Shaping a nanobody against the ribosomal silencing factor RsfS

A tryptophan on a beta strand marked the modelled nanobody site on RsfS, where hydrophobic strand residues met the aromatic side chains of a neighboring helical stretch. All structures and binding changes described here were predicted by computation, and none was observed in an experiment.

The target sequence was: MNLKQQLAAVTDIIEELKGEDIVTLKVLDQSADIEAIVIATGRSTQHTRGIANNVKIEAKRLGMKVVGIEGTETGHWILVDLAEVVVHVMSAKTREFYKLEKLWTGADEAEDSAPIKDNNA

The starting nanobody was: QLQLVESGGGLVQPGGSLRLSCEASGFSISSYYMGWYRQAPGKQRELVAFIVNERITYYADSVKGRFTISRDNAKNTVYLQMNSLRPEDTAIYYCAAFYTSEPEPEHYWGKGTPVTVSS

Predicted structure:
Amino acid sequence: MNLKQQLAAVTDIIEELKGEDIVTLKVLDQSADIEAIVIATGRSTQHTRGIANNVKIEAKRLGMKVVGIEGTETGHWILVDLAEVVVHVMSAKTREFYKLEKLWTGADEAEDSAPIKDNNA
Amino acid sequence: QLQLVESGGGLVQPGGSLRLSCEASGFSISSYYMGWYRQAPGKQRELVAFIVNERITYYADSVKGRFTISRDNAKNTVYLQMNSLRPEDTAIYYCAAFYTSEPEPEHYWGKGTPVTVSS
């Protein structure tokens, strides 16, 4: 599977399980072989676990490499490592607090969250 | 008591280098996702670098190729090597830990270490 096919498969799985606010970010200068990040929100710890576990199972069935999974014990921030694609399934609170996706959206910073407008203090 | 203590900040000229350290006590960093954030005056705190494990590290676009996050589990310490520093890197740098094995997630913050890059 090429990267486009892998991303389509992952996002289709997440959408089927009603994962929310799916964001796909292409990254090129990360460590190792990582080429893309997928971030999605689950409504509960059980929902995040369900999404992440199904991503792992279905990715393996489709012939993608599954390197590992982390964070399932609490379900607030689960990482599924598919080698070229890393999937993050997070609660809304954890996602908002850490703002992981802002690492790669710096070029759009003024459009997404102008610091003056967001801080407005 | 659980603590993160940052050190290694200071005043440096543009193009210079600094190595920040974050020593954890009361918990093992090997069980956490770890990150470095920074906050410049009048700005929101932003994530700069993030380490999940030895395979997976992430960097903000503004610091790619200049900053390196690493950890030493034996020393319970996370590092941020900062090279080719620019005035725009001036901020207070904070270490953070995301603890995922408690019934409620815990967020641990250090006190911060100031970095000033001035010509």
């Amino acid at each position: 599977m090429n990267l486009k096919q892998q991303l389509a498969a992952v996002t289709d799985i997440i959408e089927e399980l009603k994962g929310e606010d799916i964001v796909t970010l292409k990254v090129l200068d990360q460590s190792a072989d990582i080429e893309a990040i997928v971030i999605a929100t689950g409504r509960s710890t059980q929902h995040t676990r369900g999404i992440a576990n199904n991503v792992k199972i279905e990715a393996k069935r489709l012939g993608m490499k599954v390197v590992g999974i982390e964070g399932t014990e609490t379900g607030h921030w689960i990482l599924v490592d598919l080698a070229e694609v890393v999937v993050h399934v997070m609660s809304a609170k954890t996602r908002e607090f850490y703002k992981l996706e802002k690492l790669w959206t710096g070029a759009d910073e003024a459009e997404d969250s102008a610091p003056i407008k967001d801080n407005n203090a | 008591q659980l603590q993160l203590v940052e050190s290694g900040g200071g005043l440096v000229q543009p193009g210079g280098s600094l190595r920040l350290s974050c020593e954890a006590s009361g918990f093992s960093i090997s069980s956490y996702y770890m990150g470095w954030y920074r906050q410049a005056p009048g700005k929101q705190r932003e994530l700069v670098a993030f380490i999940v494990n030895e395979r997976i590290t992430y960097y903000a676009d503004s610091v790619k190729g200049r900053f390196t996050i690493s950890r030493d589990n034996a020393k319970n310490t996370v590092y941020l090597q900062m090279n080719s520093l620019r005035p725009e890197d001036t901020a207070i740098y904070y270490c953070a830990a995301f603890y995922t094995s408690e019934p409620e997630p815990e967020h641990y913050w250090g006190k911060g270490t100031p970095v000033t890059v001035s010509s």

Residues were numbered sequentially along each chain, without an antibody numbering scheme. At the outset, the binder's CDR2 lay across the target's strands and nearby loops, while CDR1 touched target W77 and CDR3 reached target F97 and Y98. Every mutation was made in the binder, on the current lead, meaning the best design up to that point.

The first step was E106G/H107Y in CDR3. E106 had no stable contact, and H107 rested against target F97 and Y98. The pair was predicted to improve binding and became the current lead. G106 formed a backbone hydrogen bond to target Y98, Y107 kept both aromatic partners and added target A114, and binder P105 settled against target K93 and T94. Glycine may have let the loop fit more closely, although this step did not separate the two mutations.

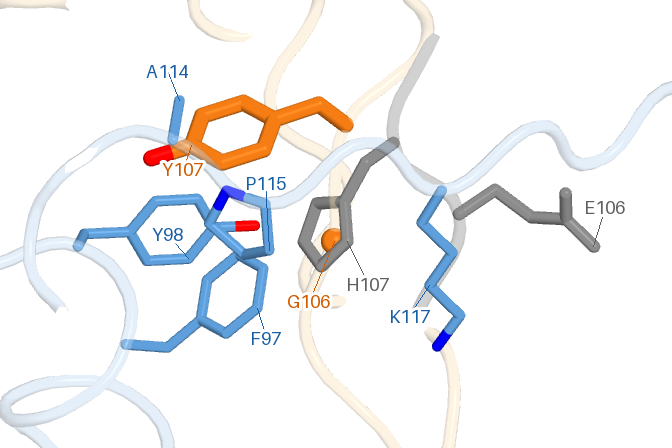
E106G/H107Y near target F97, Y98 and A114, with the old binder laid onto the new pose, old side chains in gray, new ones in orange and target residues in blue. Each close-up shows one of several predicted models, with close polar atoms joined by dashes; only those that persist from model to model count as bonds in the text.

R55V replaced a CDR2 arginine that lay against target A32, D81 and A83, forming a salt bridge with D81 and a hydrogen bond to the A83 backbone. The predicted effect was strongly negative. Valine found no lasting partner, and binder I56 lost target V86. A short, uncharged side chain probably had neither the reach nor the chemistry for this acidic spot.

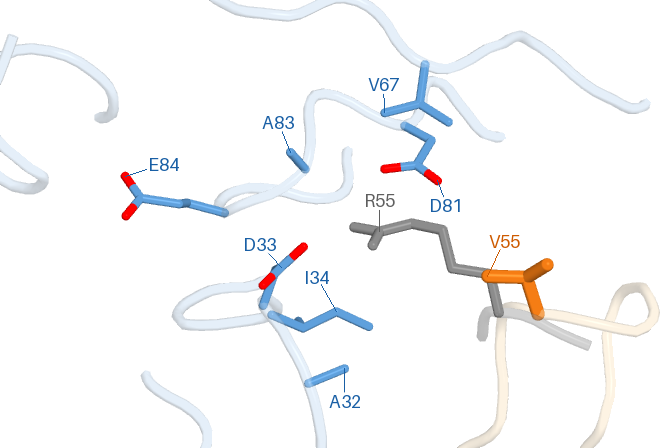
R55V beside target A32, D81 and A83.

G106M changed the glycine whose backbone bonded to target Y98. The variant ranked lower than the current lead. Methionine kept that bond, and binder Y33 gained one to the backbone of target W77, so the contacts did not explain the decline. The loop may have favored glycine's conformational freedom.

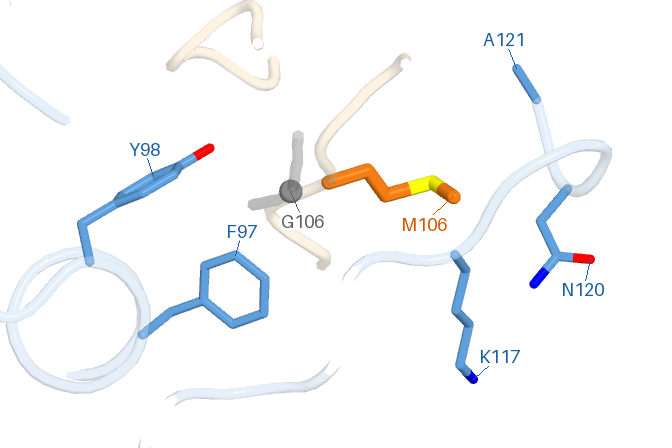
G106M with target F97, Y98 and K117.

Next came I56P/Y99D. In CDR2, I56 nestled among target I34, L79, D81 and V86, while in CDR3 the backbone of Y99 bonded to target Y98. Together the mutations were predicted to impair binding severely. D99 kept its bond, but P56 only grazed target A32 and I34. Binder F50, T57 and Y58 also lost contacts, despite gains at Y33 and V52. Proline was the likelier cause, since it could both vacate a hydrophobic patch and distort the backbone.

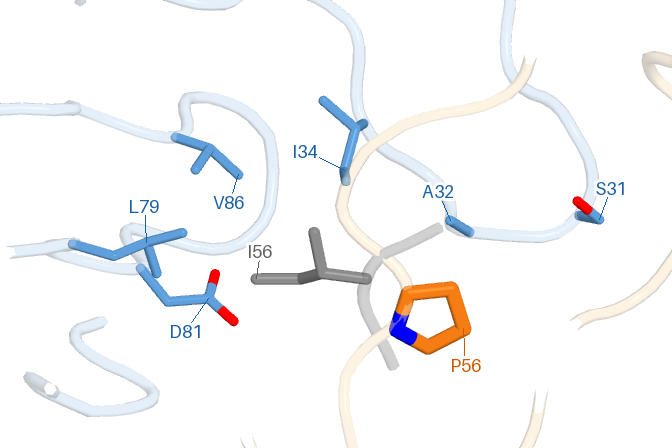
I56P among target I34, L79, D81 and V86.

Y58E/T100S/Y107P altered both CDR2 and CDR3. Y58 sat against target I37, H88, L100, L103 and W104 and hydrogen bonded to H88. Binder T100 touched target W77 and Y98, and Y107 met target F97, Y98 and A114. The combination was computed to be highly unfavorable. The nanobody shifted, with E58 retaining only target W104, S100 brushing target T74, and P107 staying on target F97 and Y98. Binder I56 and T57 lost contacts too. A carboxylate was plausibly a poor match for the largely hydrophobic pocket around position 58, though the other mutations may have contributed.

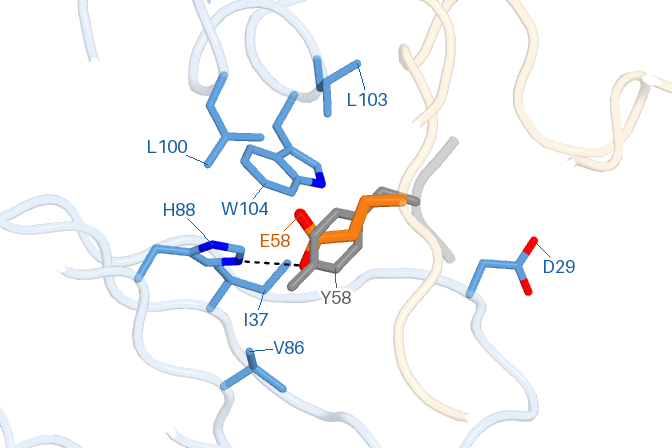
Y58E facing target I37, H88, L100, L103 and W104.

V52P exchanged a CDR2 valine that leaned on target L79. This variant ranked higher and took over as the current lead. Proline kept the same partner, and binder Y33 regained its hydrogen bond to the backbone of target W77. That bond had also appeared in lower-ranked variants, so it was unlikely to be the whole reason. The compact ring may have held CDR2 in a suitable shape.

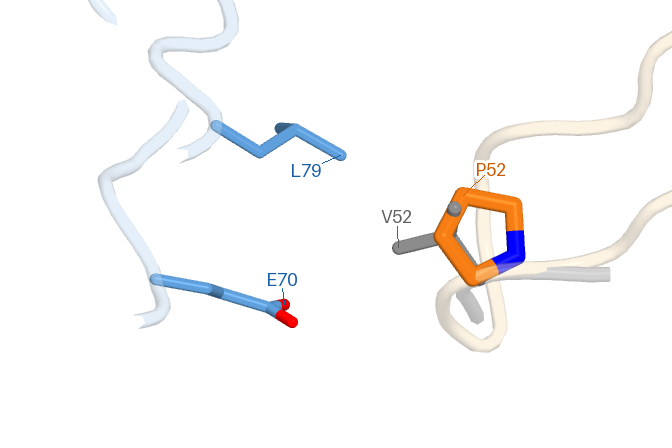
V52P next to target E70 and L79.

The following step combined Y33I in CDR1 with T100V. Y33 lay against target W77 and bonded to its backbone, and T100 contacted target W77 and Y98. The pair was predicted to be harmless but offered no advantage, and it was not kept. I33 gave up the hydrogen bond while staying on W77, and V100 met target H76 and W77. Binder F50 gained target L103 as Y58 lost target L100 and L103. Nonpolar contact with the tryptophan may have been enough here.

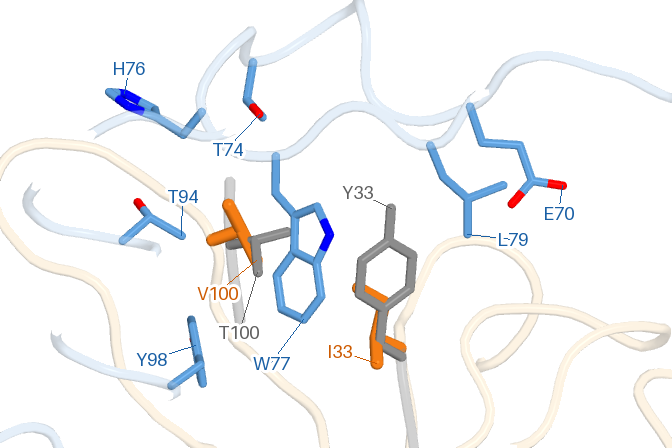
Y33I/T100V around target H76, W77 and Y98.

I56M revisited the isoleucine seated among target I34, L79, D81 and V86. Its predicted effect was negative. Methionine reached all the same residues, which left the result without an obvious explanation. The branched, less flexible isoleucine perhaps fitted better or cost less to hold still.

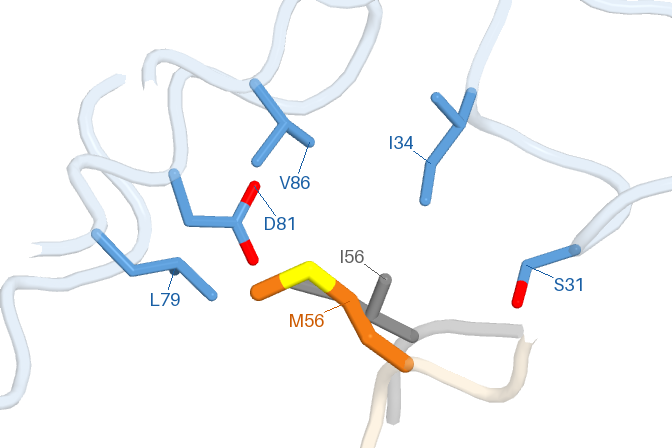
I56M with target I34, L79, D81 and V86.

F50P/F98V replaced two binder phenylalanines. F50 in CDR2 touched target W77 and L100, and F98 in CDR3 touched target Y98. The design ranked far lower. P50 now met target Y98, L100 and L103, and V98 met target W77, F97 and Y98. New contacts arose elsewhere, but binder I56 lost target D81 and binder T100 lost target W77 and Y98. Shrinking both side chains may have rearranged the center of the interface into a poorer fit.

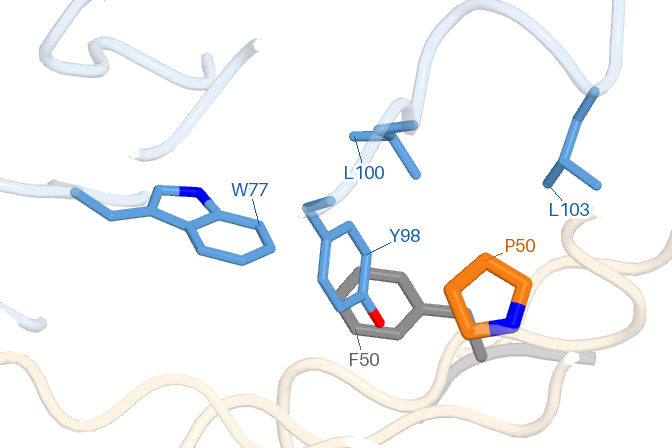
F50P near target W77, Y98, L100 and L103.

P52R put arginine in place of the proline resting on target L79. It was predicted to be very harmful. Arginine kept L79 and formed a salt bridge with target E70, but binder I56 lost target I34 and D81, and framework K64 lost a hydrogen bond to the backbone of target L28. The new charge pair apparently could not repay the disturbance of fitting a long side chain here.

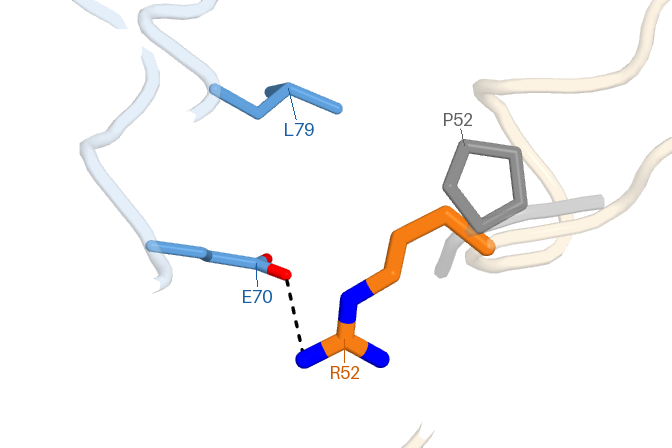
P52R alongside target E70 and L79.

P52H/Y59N/P105F followed. P52 contacted target L79, Y59 in CDR2 skimmed target D29, Q30, L103 and W104, and P105 lay along target K93, T94, F97 and Y98. The set was predicted to impair binding greatly. H52 added target W77 and H88, N59 made a backbone hydrogen bond to target Q30, and F105 lacked the contact with target Y98. Binder R55 gained contacts, but I56 lost target V86 and binder E104 lost its salt bridge to target K93. Excess bulk at position 52 would fit the arginine result, although it was not isolated here.

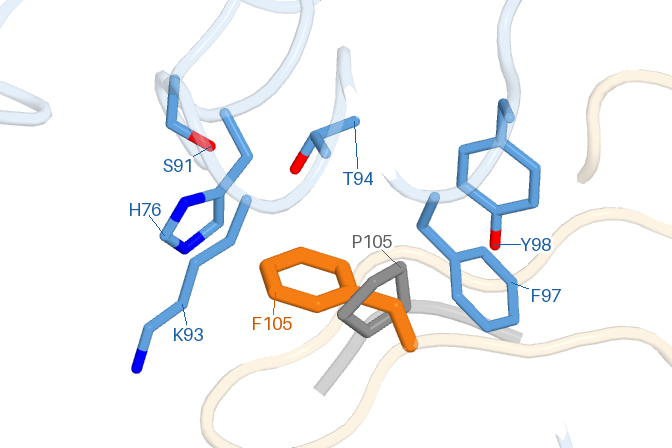
P105F against target K93, T94, F97 and Y98.

Y99D/E102S/P103V stayed within CDR3. The Y99 backbone bonded to target Y98, while E102 made only light contact with target H76, as did P103 with target H76 and K93. The change was computed to be favorable, and all three mutations passed into the current lead. D99 and V103 kept their predecessors' contacts, and S102 gained a backbone hydrogen bond to target H76. That bond may have helped, but the credit belonged to the set. The result also strengthened the suspicion that proline had caused the decline with I56P/Y99D.

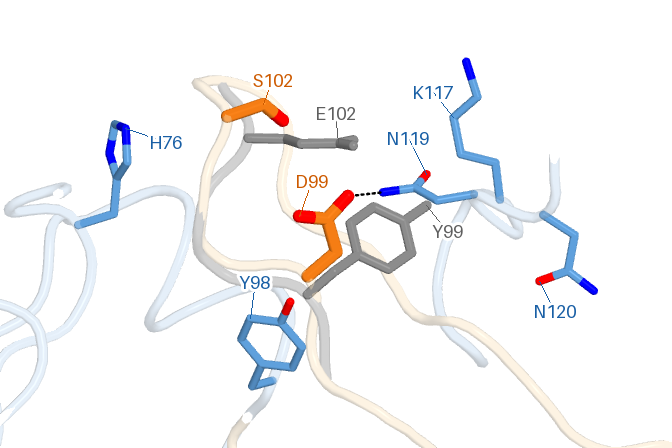
Y99D/E102S near target H76 and Y98.

Y58Q/V103I changed the tyrosine in the pocket around target H88 and the valine that grazed target H76 and K93. It ranked lower than the new lead. I103 behaved much like valine, whereas Q58 kept only target W104 and lost the hydrogen bond to H88. As with glutamate, a polar side chain probably could not replace the broad surface of the ring.

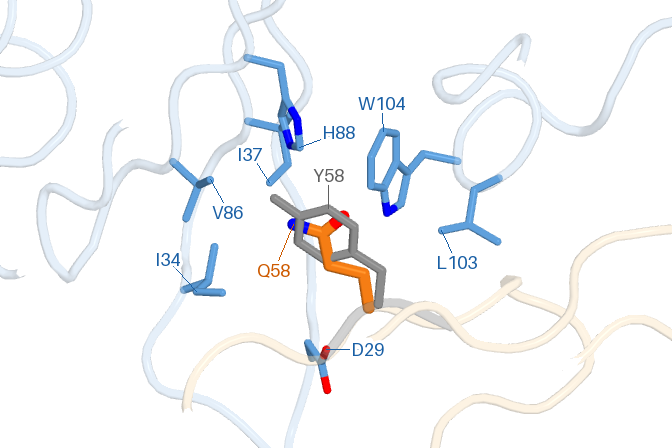
Y58Q facing target I37, H88, L103 and W104.

F50I substituted the ring lying against target W77 and L100. Predicted binding was essentially unchanged, and the current lead kept phenylalanine. Isoleucine made only glancing contact with target W77, L100 and L103, and binder Y58 lost target L103. An aromatic ring thus seemed dispensable if a branched hydrophobic residue took its place.

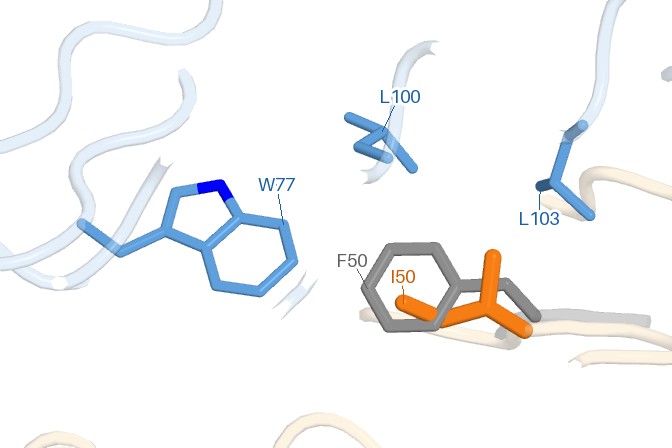
F50I beside target W77, L100 and L103.

F50M/G106P altered that same phenylalanine along with the glycine bonded to target Y98. The pair was predicted to be harmful. M50 held target W77 but not L100. P106 lost the backbone hydrogen bond, and binder T100 and P105 also came away from target Y98. Proline has a constrained backbone and no amide hydrogen, which could explain the loosening of CDR3, though methionine may have shared the cost.

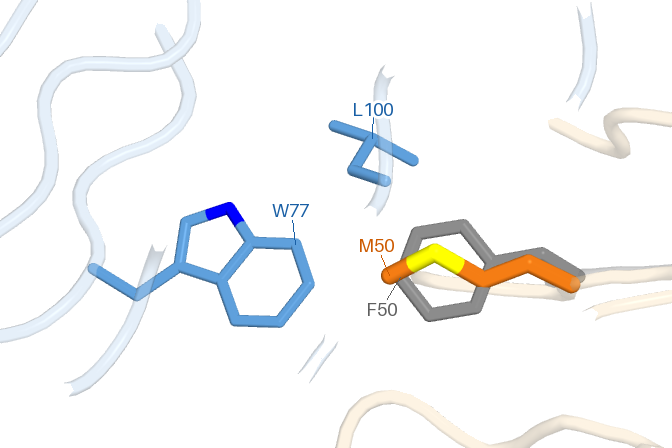
F50M with target W77 and L100.

E104S replaced the CDR3 glutamate that formed a salt bridge with target K93. The predicted effect was about neutral, and the mutation was not carried forward. Serine scarcely reached the lysine. The salt bridge probably contributed little, as is common when water competes for both charges.

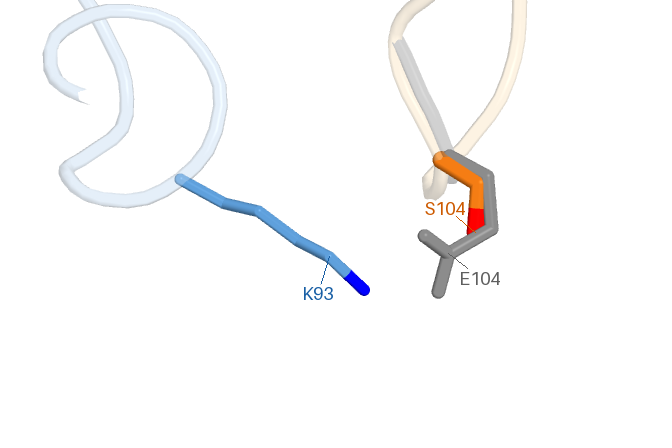
E104S opposite target K93.

In F50G/V103Y/Y108D, the outgoing F50 touched target W77 and L100, V103 brushed target H76 and K93, and Y108 in CDR3 rested on target N120. The variant was computed to be strongly unfavorable. Y103 pressed against H76 and K93 and made a backbone hydrogen bond to H76, but G50 and D108 had no stable partners. The nanobody moved, gaining contacts through its Y37 and F98 while losing others through I56, D99 and T100. A gap at position 50 was one plausible cause.

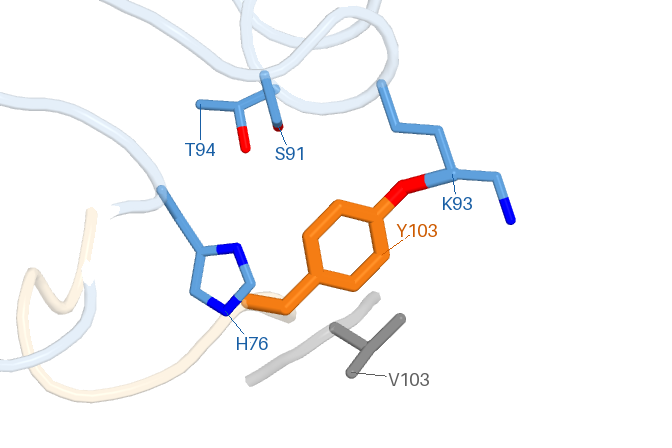
V103Y near target H76, K93 and T94.

D99Y/P105W/Y107M changed residues facing the target's helical stretch. The D99 backbone bonded to target Y98, P105 lay along target K93, T94, F97 and Y98, and Y107 touched target F97 and Y98. These mutations were predicted to impair binding. Y99 and M107 kept the same partners, while W105 traded target T94 for H76. Binder T100 lost target W77 and Y98, and the salt bridge to target K93 broke. Like phenylalanine before it, a large ring at position 105 may have displaced its neighbors, though neither was tested alone.

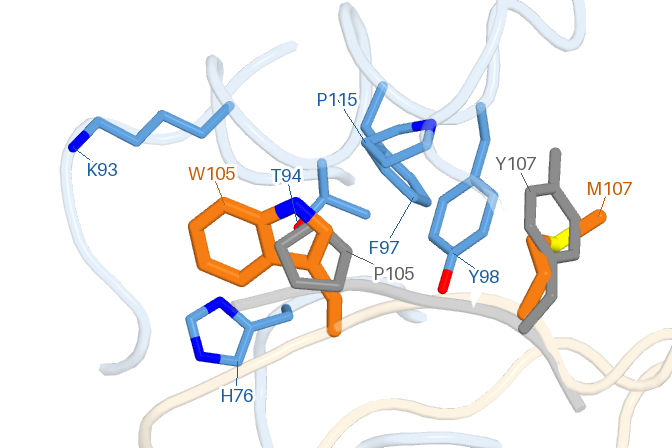
P105W/Y107M along target H76, K93, T94, F97 and Y98.

The best design overall carried V52P/Y99D/E102S/P103V/E106G/H107Y. It ranked far higher than the start, and its interface was predicted with confidence.

Its sequence was: QLQLVESGGGLVQPGGSLRLSCEASGFSISSYYMGWYRQAPGKQRELVAFIPNERITYYADSVKGRFTISRDNAKNTVYLQMNSLRPEDTAIYYCAAFDTSSVEPGYYWGKGTPVTVSS

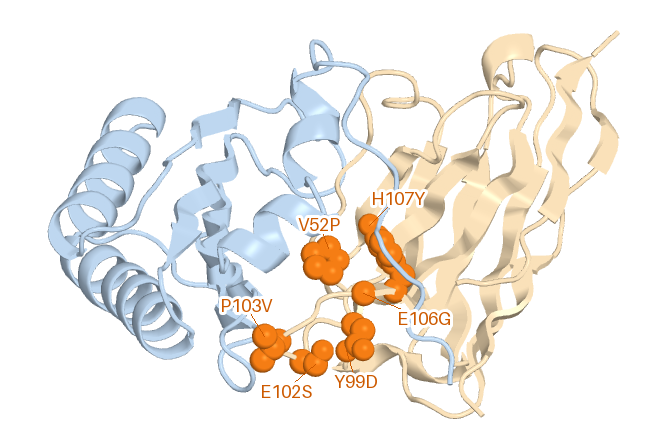
The whole final complex, with the target in pale blue, the binder in pale orange and the side chains that differ from the start as orange spheres.

Taken together, the predictions favored a binder anchored through CDR2. They preferred arginine at 55 to pair with target D81, isoleucine at 56 against target I34, L79 and V86, and a compact proline at 52 over target L79. Combined mutations also pointed to tyrosine at 58 for the pocket around target H88. In CDR3, they favored a close fit around target F97 and Y98, with glycine at 106 and, on the evidence of grouped changes only, P105, Y107 and the D99/S102/V103 set.

The predictions tolerated isoleucine at binder position 50, the Y33I/T100V pair and loss of the E104 salt bridge. They argued against long or bulky residues at 52, valine at 55, and methionine at 56 or 106. Less directly, they disfavored glutamate or glutamine at 58, proline at 50, 56 or 106, glycine at 50 and large rings at 105. Variants that gained contacts while loosening the fit around binder I56 consistently ranked lower.